Student: The target is a DUF5348 domain-containing protein from Bacillales: MKSLWKDMKYNEDLDCWVVFWGDNTGYKVRCGDWFELHLGDGRKLSCRIELGREWYIIVGRNDTKFYLKPNETYQVDI

The starting design is a 67-residue minibinder: MSLSDFSSLIELLRYLLRWMKENGLSNEELKKYLEKEMEKIDDPELKERIKAVIDVLDEIEVDEEDQ

Co-folded model of the target and the binder:
Amino acid sequence: MKSLWKDMKYNEDLDCWVVFWGDNTGYKVRCGDWFELHLGDGRKLSCRIELGREWYIIVGRNDTKFYLKPNETYQVDI
Amino acid sequence: MSLSDFSSLIELLRYLLRWMKENGLSNEELKKYLEKEMEKIDDPELKERIKAVIDVLDEIEVDEEDQ
């Protein structure tokens, strides 16, 4: 299962994003980590996560900033 | 659905990519559509969001490993 997308959810108690493999095993995403963000229909973006006042990702050669919503679950490959 | 209805830029991007697929549009055709829609929009925050979408369209990859 080389391209299996995993859920990335915000943990308020830890103030971090956690990626879950299908057995409830979680990886705590670190500031500066790279991952692939699934956009639907096999489309993806390579991005790097950062923390300012809020969590955001940096995408592309122009360092475009996309803020993450804590209530939203994202599909990622990390 | 109006372009202003999205709570996040990632949500807007996902919607536009799906809309592009459903209508058989290329990246270039979507880009032209978005540029035209920006001319009609008075909200500078919404314009910035649309510009961000246009900027990243060429960075999107298709994962062909999932056969």
């Amino acid at each position: 299962m080389k391209s299996l997308w995993k859920d990335m959810k915000y943990n308020e108690d830890l103030d971090c994003w956690v990626v879950f493999w299908g057995d409830n095993t979680g990886y705590k995403v670190r500031c500066g980590d790279w991952f692939e963000l699934h956009l639907g229909d096999g489309r993806k973006l390579s991005c790097r996560i950062e923390l300012g006042r809020e969590w955001y990702i940096i995408v592309g050669r122009n360092d475009t900033k996309f803020y993450l919503k804590p209530n939203e679950t994202y599909q990622v490959d990390i | 659905m109006s372009l202003s209805d999205f709570s996040s830029l990632i949500e807007l991007l996902r919607y536009l990519l799906r809309w592009m697929k459903e209508n058989g549009l290329s990246n270039e055709e979507l880009k032209k559509y978005l540029e035209k829609e920006m001319e009609k929009i008075d909200d500078p925050e919404l314009k910035e969001r649309i510009k961000a979408v246009i900027d990243v369209l060429d960075e999107i990859e298709v994962d062909e490993e999932d056969q």

How does it sit?

Tutor: On helix 1, L9, I10, L13 and L17 cover a hydrophobic patch around the target's L39 and F66. V56 on helix 3 meets target V59, T64 and F66, and the following loop forms backbone hydrogen bonds with target G42 and K44. All structures and outcomes here come from computational prediction, with no assay behind them.

Student: The first round tries L9F and L13T in helix 1. Both leucines touch target F66, and L13 also meets target L39. Do these substitutions make a weaker binder?

Tutor: Yes, weaker in the prediction. F9 adds target L45, but T13 hardly reaches target L39. A short, polar threonine may cover this greasy patch poorly. The start remains the working design.

Student: E59 in helix 3 rests on target G60, and loop residue I60 on target L39, R43 and L45. What's the verdict on E59P with I60M?

Tutor: Unfavourable, with weaker predicted binding. M60 keeps the same partners, while P59 only grazes the target. Proline may distort the helix end, or methionine may fit less snugly.

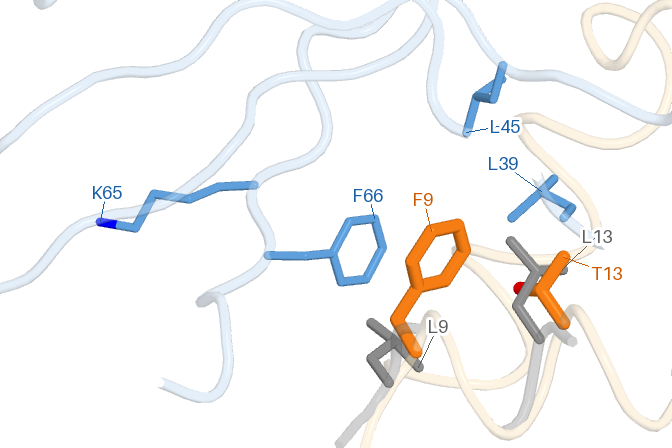
L9F and L13T near target L39, L45 and F66, with old side chains gray, new ones orange and target residues blue. Here and below, any dashes link polar atoms that lie close in one sampled model; the text counts only contacts that most of the models share.



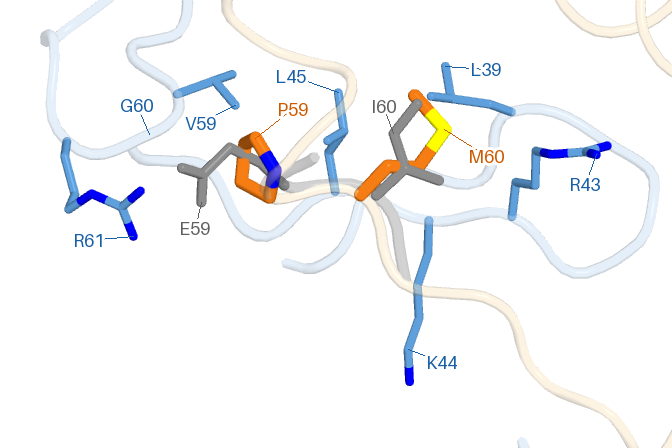
E59P and I60M near target L39, R43, L45 and G60.

Student: M20 in helix 1 skims target R43, and A52 in helix 3 skims target T64 and F66. Would M20W with A52Q disrupt binding?

Tutor: Yes, modelled binding suffers. Q52 settles against target T64, but W20 finds no lasting partner. The contacts don't explain the loss.

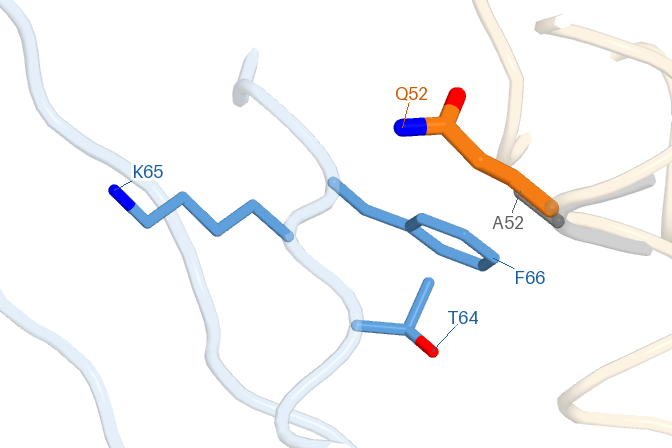
A52Q beside target T64, K65 and F66.

Student: I10 lies against target L37, F66 and Y74, and E59 against target G60. Does I10W with E59Y help or hurt?

Tutor: It hurts predicted binding. W10 reaches further across the patch, and W10 and Y59 hydrogen-bond to the target backbone at Y67 and R61 respectively. However, R14 loses target L39 and I60 loses target L45, so the large rings may displace their neighbours.

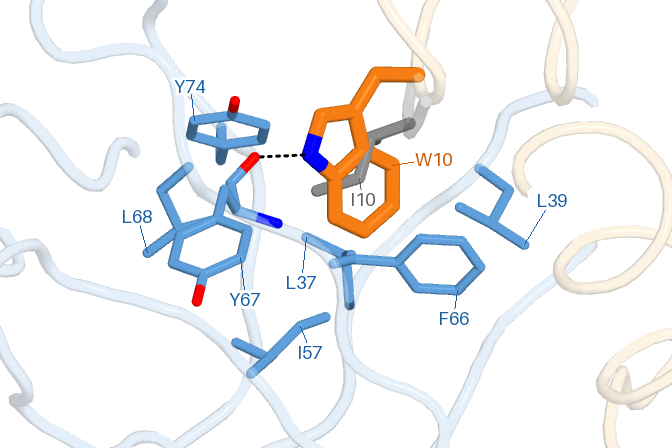
I10W among target L37, L39, F66, Y67 and Y74.

Student: R14 in helix 1 and I60 both touch target L39, with I60 also on target R43 and L45. Does the R14M, I60D variant show enhanced affinity over the working design?

Tutor: No, predicted affinity is greatly diminished. No reliable binding arrangement emerges, so there are no contacts to read. Placing a charged aspartate between the target's leucines is a plausible cause, though R14M may contribute.

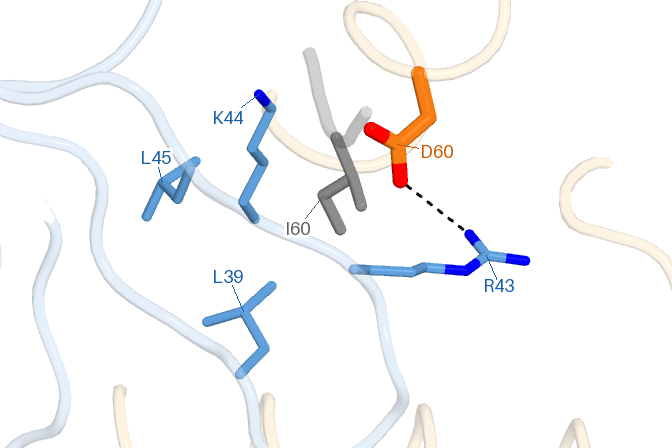
I60D with target L39, R43, K44 and L45.

Student: L17 sits on target L39 and R43, while A52 just brushes target T64 and F66. Do L17W and A52F weaken the binder?

Tutor: Yes, it is expected to be weaker. F52 nestles among target L45, V59, T64 and F66, but W17 loses target L39, and I10 loses target L37 and F66. The added bulk may shift helix 1.

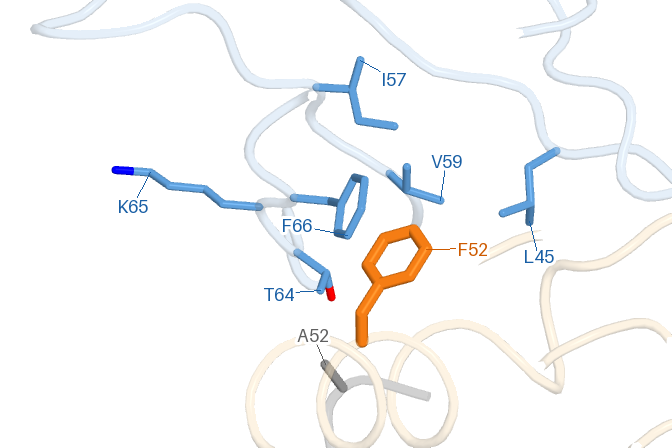
A52F among target L45, V59, T64 and F66.

Student: L9 touches target F66, and R14 target L39. What's the verdict on L9P with R14K?

Tutor: Favourable: predicted binding improves, and this becomes the working design. Both positions keep their partners, while E11 now leans on target E72 and A52 on target F66. Proline often suits a helix's first turn, but either substitution could be responsible.

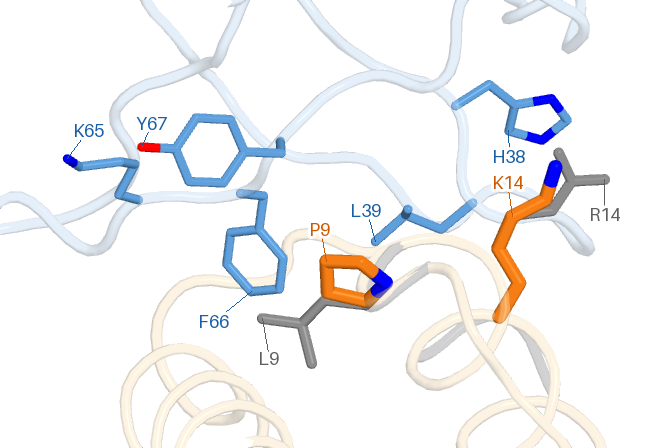
L9P and R14K near target L39 and F66.

Student: K21 in helix 1 forms a salt bridge with target D41, and E65 in the tail has no stable contact. Would K21T with E65Q disrupt binding?

Tutor: No, computed binding looks undisturbed. T21 hydrogen-bonds to target R43, perhaps offsetting the lost bridge, and Q65 stays free. Neither is kept.

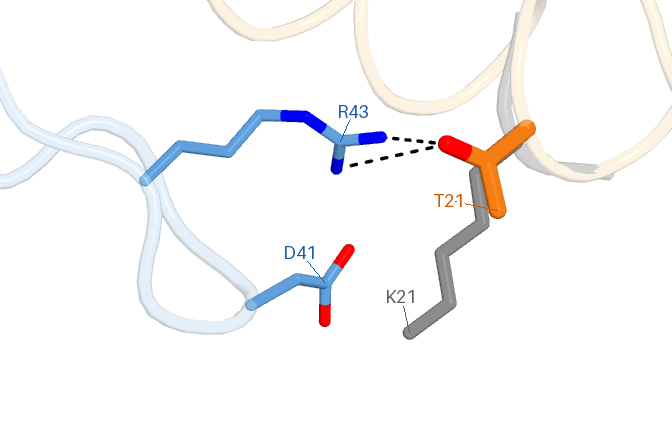
K21T beside target D41 and R43.

Student: With L17 on target L39 and R43, and E65 free, does L17F with E65D help or hurt?

Tutor: It hurts, by prediction. D65 picks up target M1, but F17 holds only target R43, and L13 also slips off target L39. As with tryptophan, a ring seems to fit here less well than leucine.

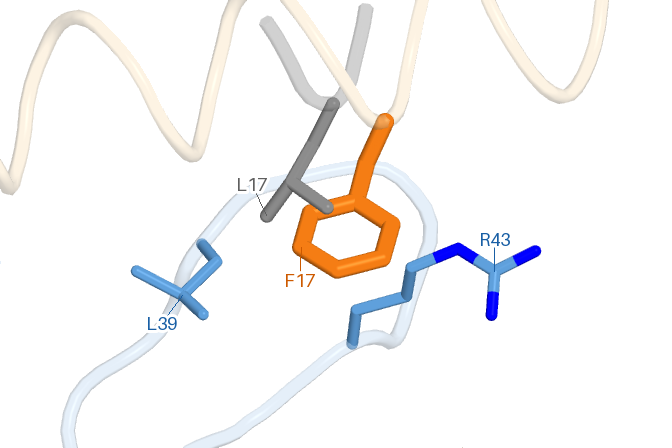
L17F beside target L39 and R43.

Student: At the tail's tip, D66 grazes target M1 and Q67 has no regular partner. Does the D66G, Q67N variant show enhanced affinity?

Tutor: No, predicted affinity is comparable, and the working design stands. Neither new residue holds on to the target, suggesting the tip contributes little.

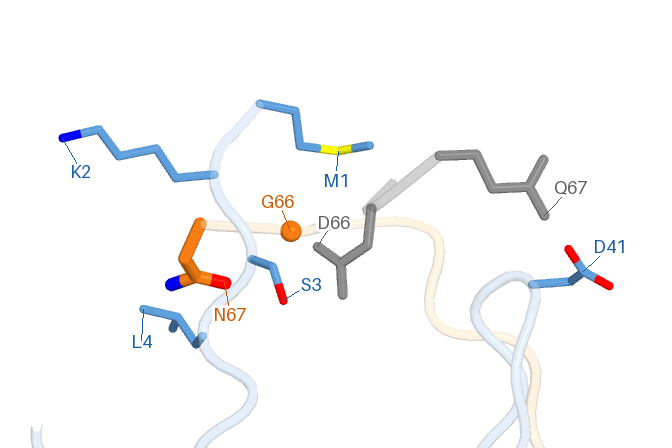
D66G and Q67N with target M1, K2 and S3.

Student: S7, in the loop before helix 1, hydrogen-bonds to target K69, and I10 touches target L37, F66 and Y74. Do S7T and I10V make a weaker binder?

Tutor: No, a stronger one is predicted, and both carry forward. T7 scarcely meets target K69, and V10 keeps isoleucine's partners. P9 gains target Y67 and D55 gains target T64, so the smaller valine may let both helices settle, although its effect isn't isolated.

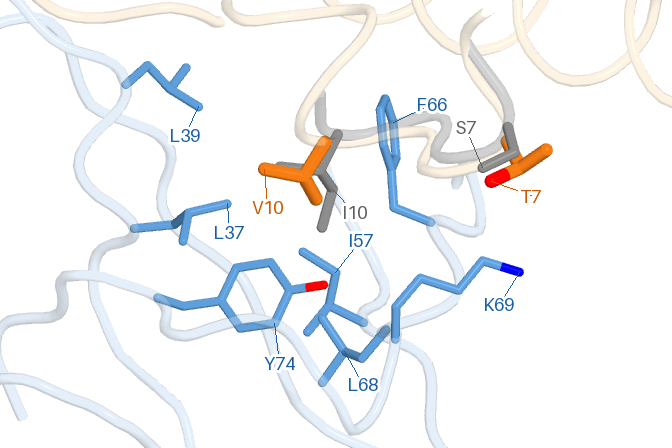
S7T and I10V near target L37, F66, K69 and Y74.

Student: Loop residue S8 hydrogen-bonds to target E72, and P9 rests on target F66 and Y67. What's the verdict on S8N with P9G?

Tutor: Favourable, with better modelled binding, so both join the working design. N8 hydrogen-bonds to the backbone of target Y67 and lies against target K69. G9 only skims target F66, V10 loses target L37, and L13 loses target F66. The new hydrogen bond may outweigh the lost packing, with glycine perhaps making room for it.

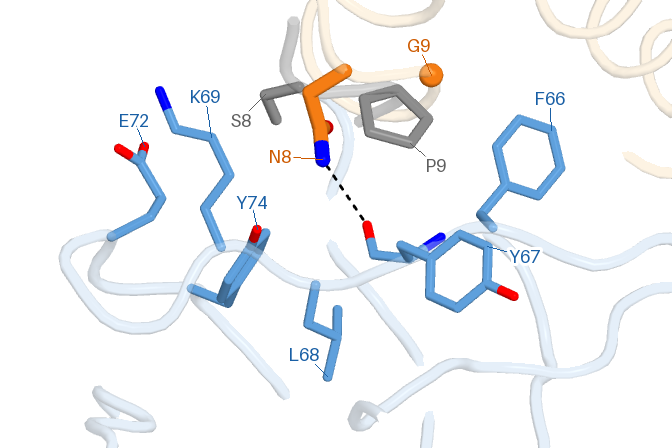
S8N and P9G near target F66, Y67, K69 and E72.

Student: V56 sits among target V59, T64 and F66, while E65 remains unattached. Would V56Y with E65L disrupt binding?

Tutor: Yes, predicted binding is severely disrupted. Y56 trades those partners for target L45, I60 loses target L39 and R43, and L65 merely brushes target R43. Tyrosine is probably too large for valine's niche.

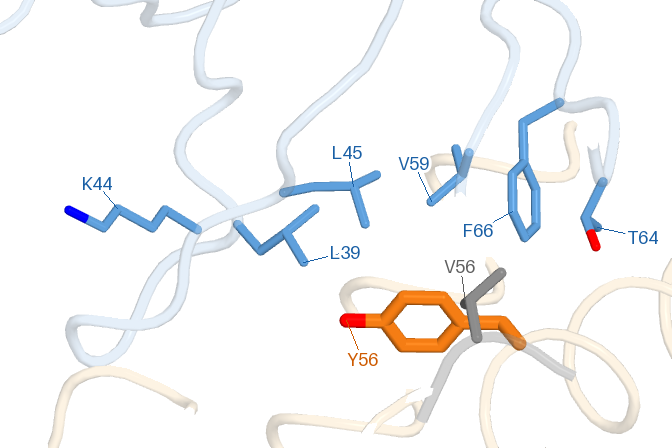
V56Y among target L45, V59, T64 and F66.

Student: E59 touches target G60, and E65 nothing consistently. Does E59D with E65N help or hurt?

Tutor: Neither, in the prediction, so they aren't kept. D59 adds a salt bridge to target R61 and a hydrogen bond to its backbone, while N65 stays free. Such polar links may barely repay the cost of shedding water.

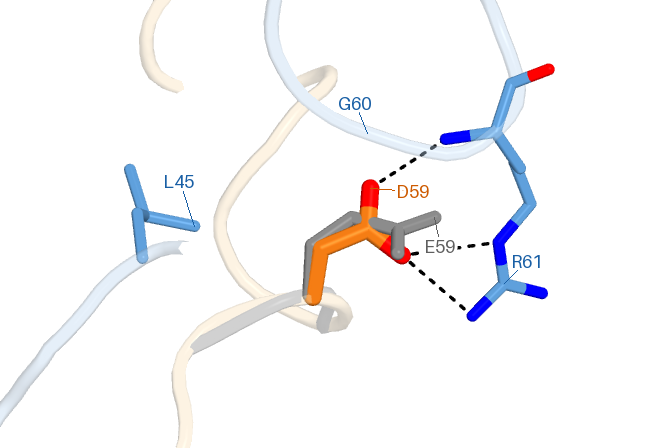
E59D beside target L45, G60 and R61.

Student: This round pairs V10S with E59D. V10 touches target F66 and Y74, and E59 target G60. Is affinity enhanced over the working design?

Tutor: No, computed affinity falls sharply. S10 hydrogen-bonds to target Y74, and D59 again pairs with target R61. Since E59D looked harmless in the previous round, the likely cause is losing valine's hydrophobic contact with the aromatic rings.

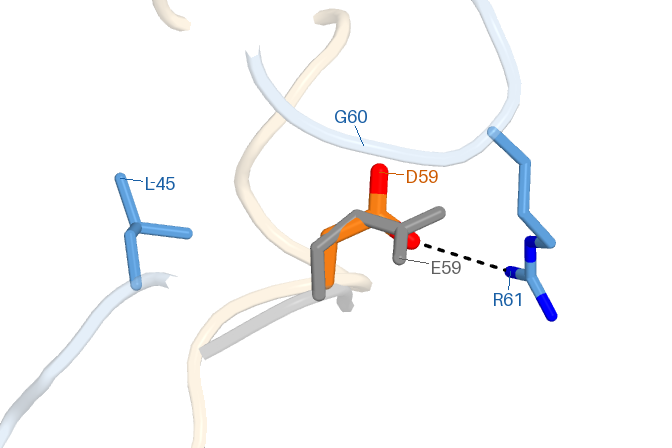
E59D with target L45, G60 and R61.

Student: L17 touches target L39 and R43, its backbone hydrogen-bonding to the latter. Loop residue E61 pairs backbones with target K44, near the like-charged target E36. Do L17F and E61N weaken binding?

Tutor: Yes, it is predicted to be far weaker. N61 keeps the backbone pairing and removes the repulsion, but F17 loses target L39 and the hydrogen bond. That echoes the earlier rings at position 17, though E61N may share the blame.

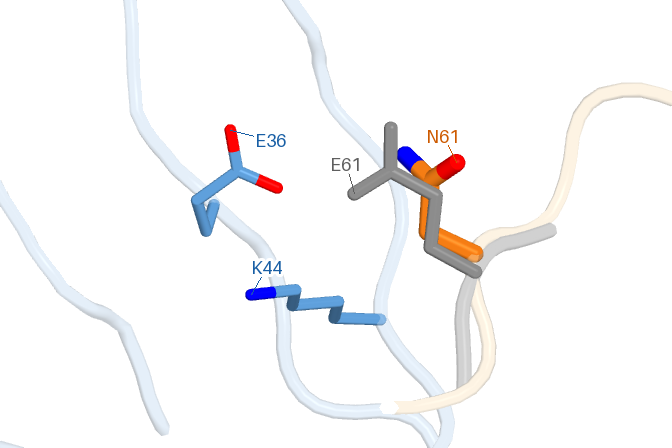
E61N beside target E36 and K44.

Student: K21 bridges to target D41, and D66 grazes target M1. What's the verdict on K21F with D66S?

Tutor: Neutral. Expected binding is about the same, and neither is adopted. F21 leans on target R43 and S66 has no settled contact, so the salt bridge again looks replaceable.

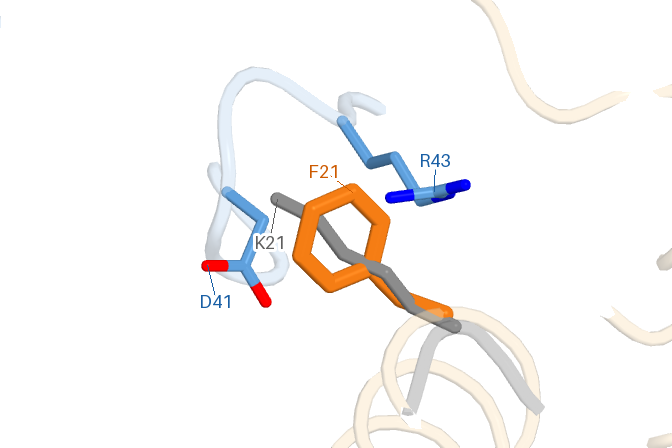
K21F beside target D41 and R43.

Student: E11 in helix 1 forms a salt bridge with target K69 but sits near the negative target E72. L57 in helix 3 has no stable target contact. Would E11Q with L57I disrupt binding?

Tutor: No, modelled binding looks undisturbed, and the working design stays. Q11 hydrogen-bonds to target E72, K14 gains a salt bridge there, and the binder's I57 remains uninvolved. Losing an attraction and a repulsion together may roughly cancel out.

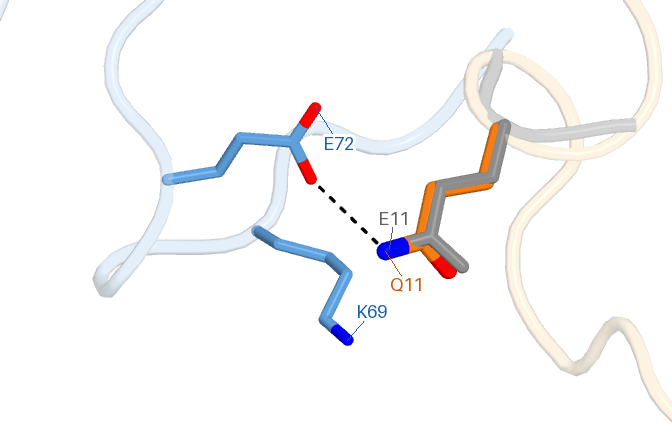
E11Q beside target K69 and E72.

Student: Which design is best overall?

Tutor: The one carrying S7T, S8N, L9G, I10V and R14K, predicted to bind far better than the start, with a confidently modelled interface: MSLSDFTNGVELLKYLLRWMKENGLSNEELKKYLEKEMEKIDDPELKERIKAVIDVLDEIEVDEEDQ

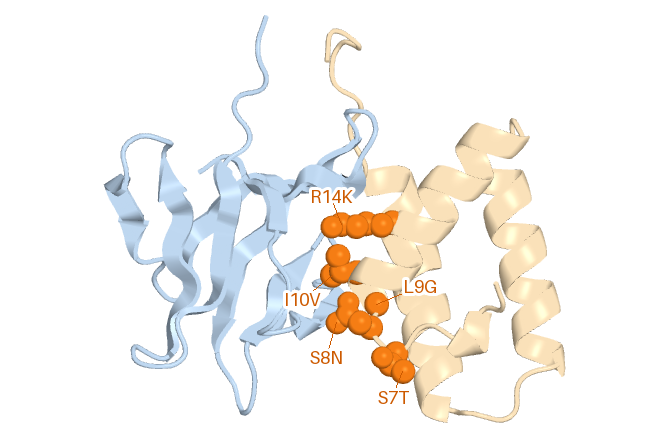
The final complex, with the target pale blue, the binder pale orange and side chains that differ from the start as orange spheres.

Student: So what does this target want from a binder?

Tutor: The predictions favour modestly sized aliphatic side chains on its hydrophobic patch: V10 on target F66 and Y74, L13 and L17 on target L39, V56 among target V59, T64 and F66, and I60 on target L39 and L45. At the edges, the best design has N8, beside a small G9, bonding to the backbone of target Y67, and E61 and D63 pairing backbones with target K44 and G42. Binder positions 11, 21, 66 and 67 look tolerant.

Substitutions come in pairs, so individual blame is inferred, but the predictions argue against large rings at binder positions 10, 17 and 56, and against short polar or charged residues at 10, 13 and 60. Extra contacts seem to be worth little when they unseat that hydrophobic core.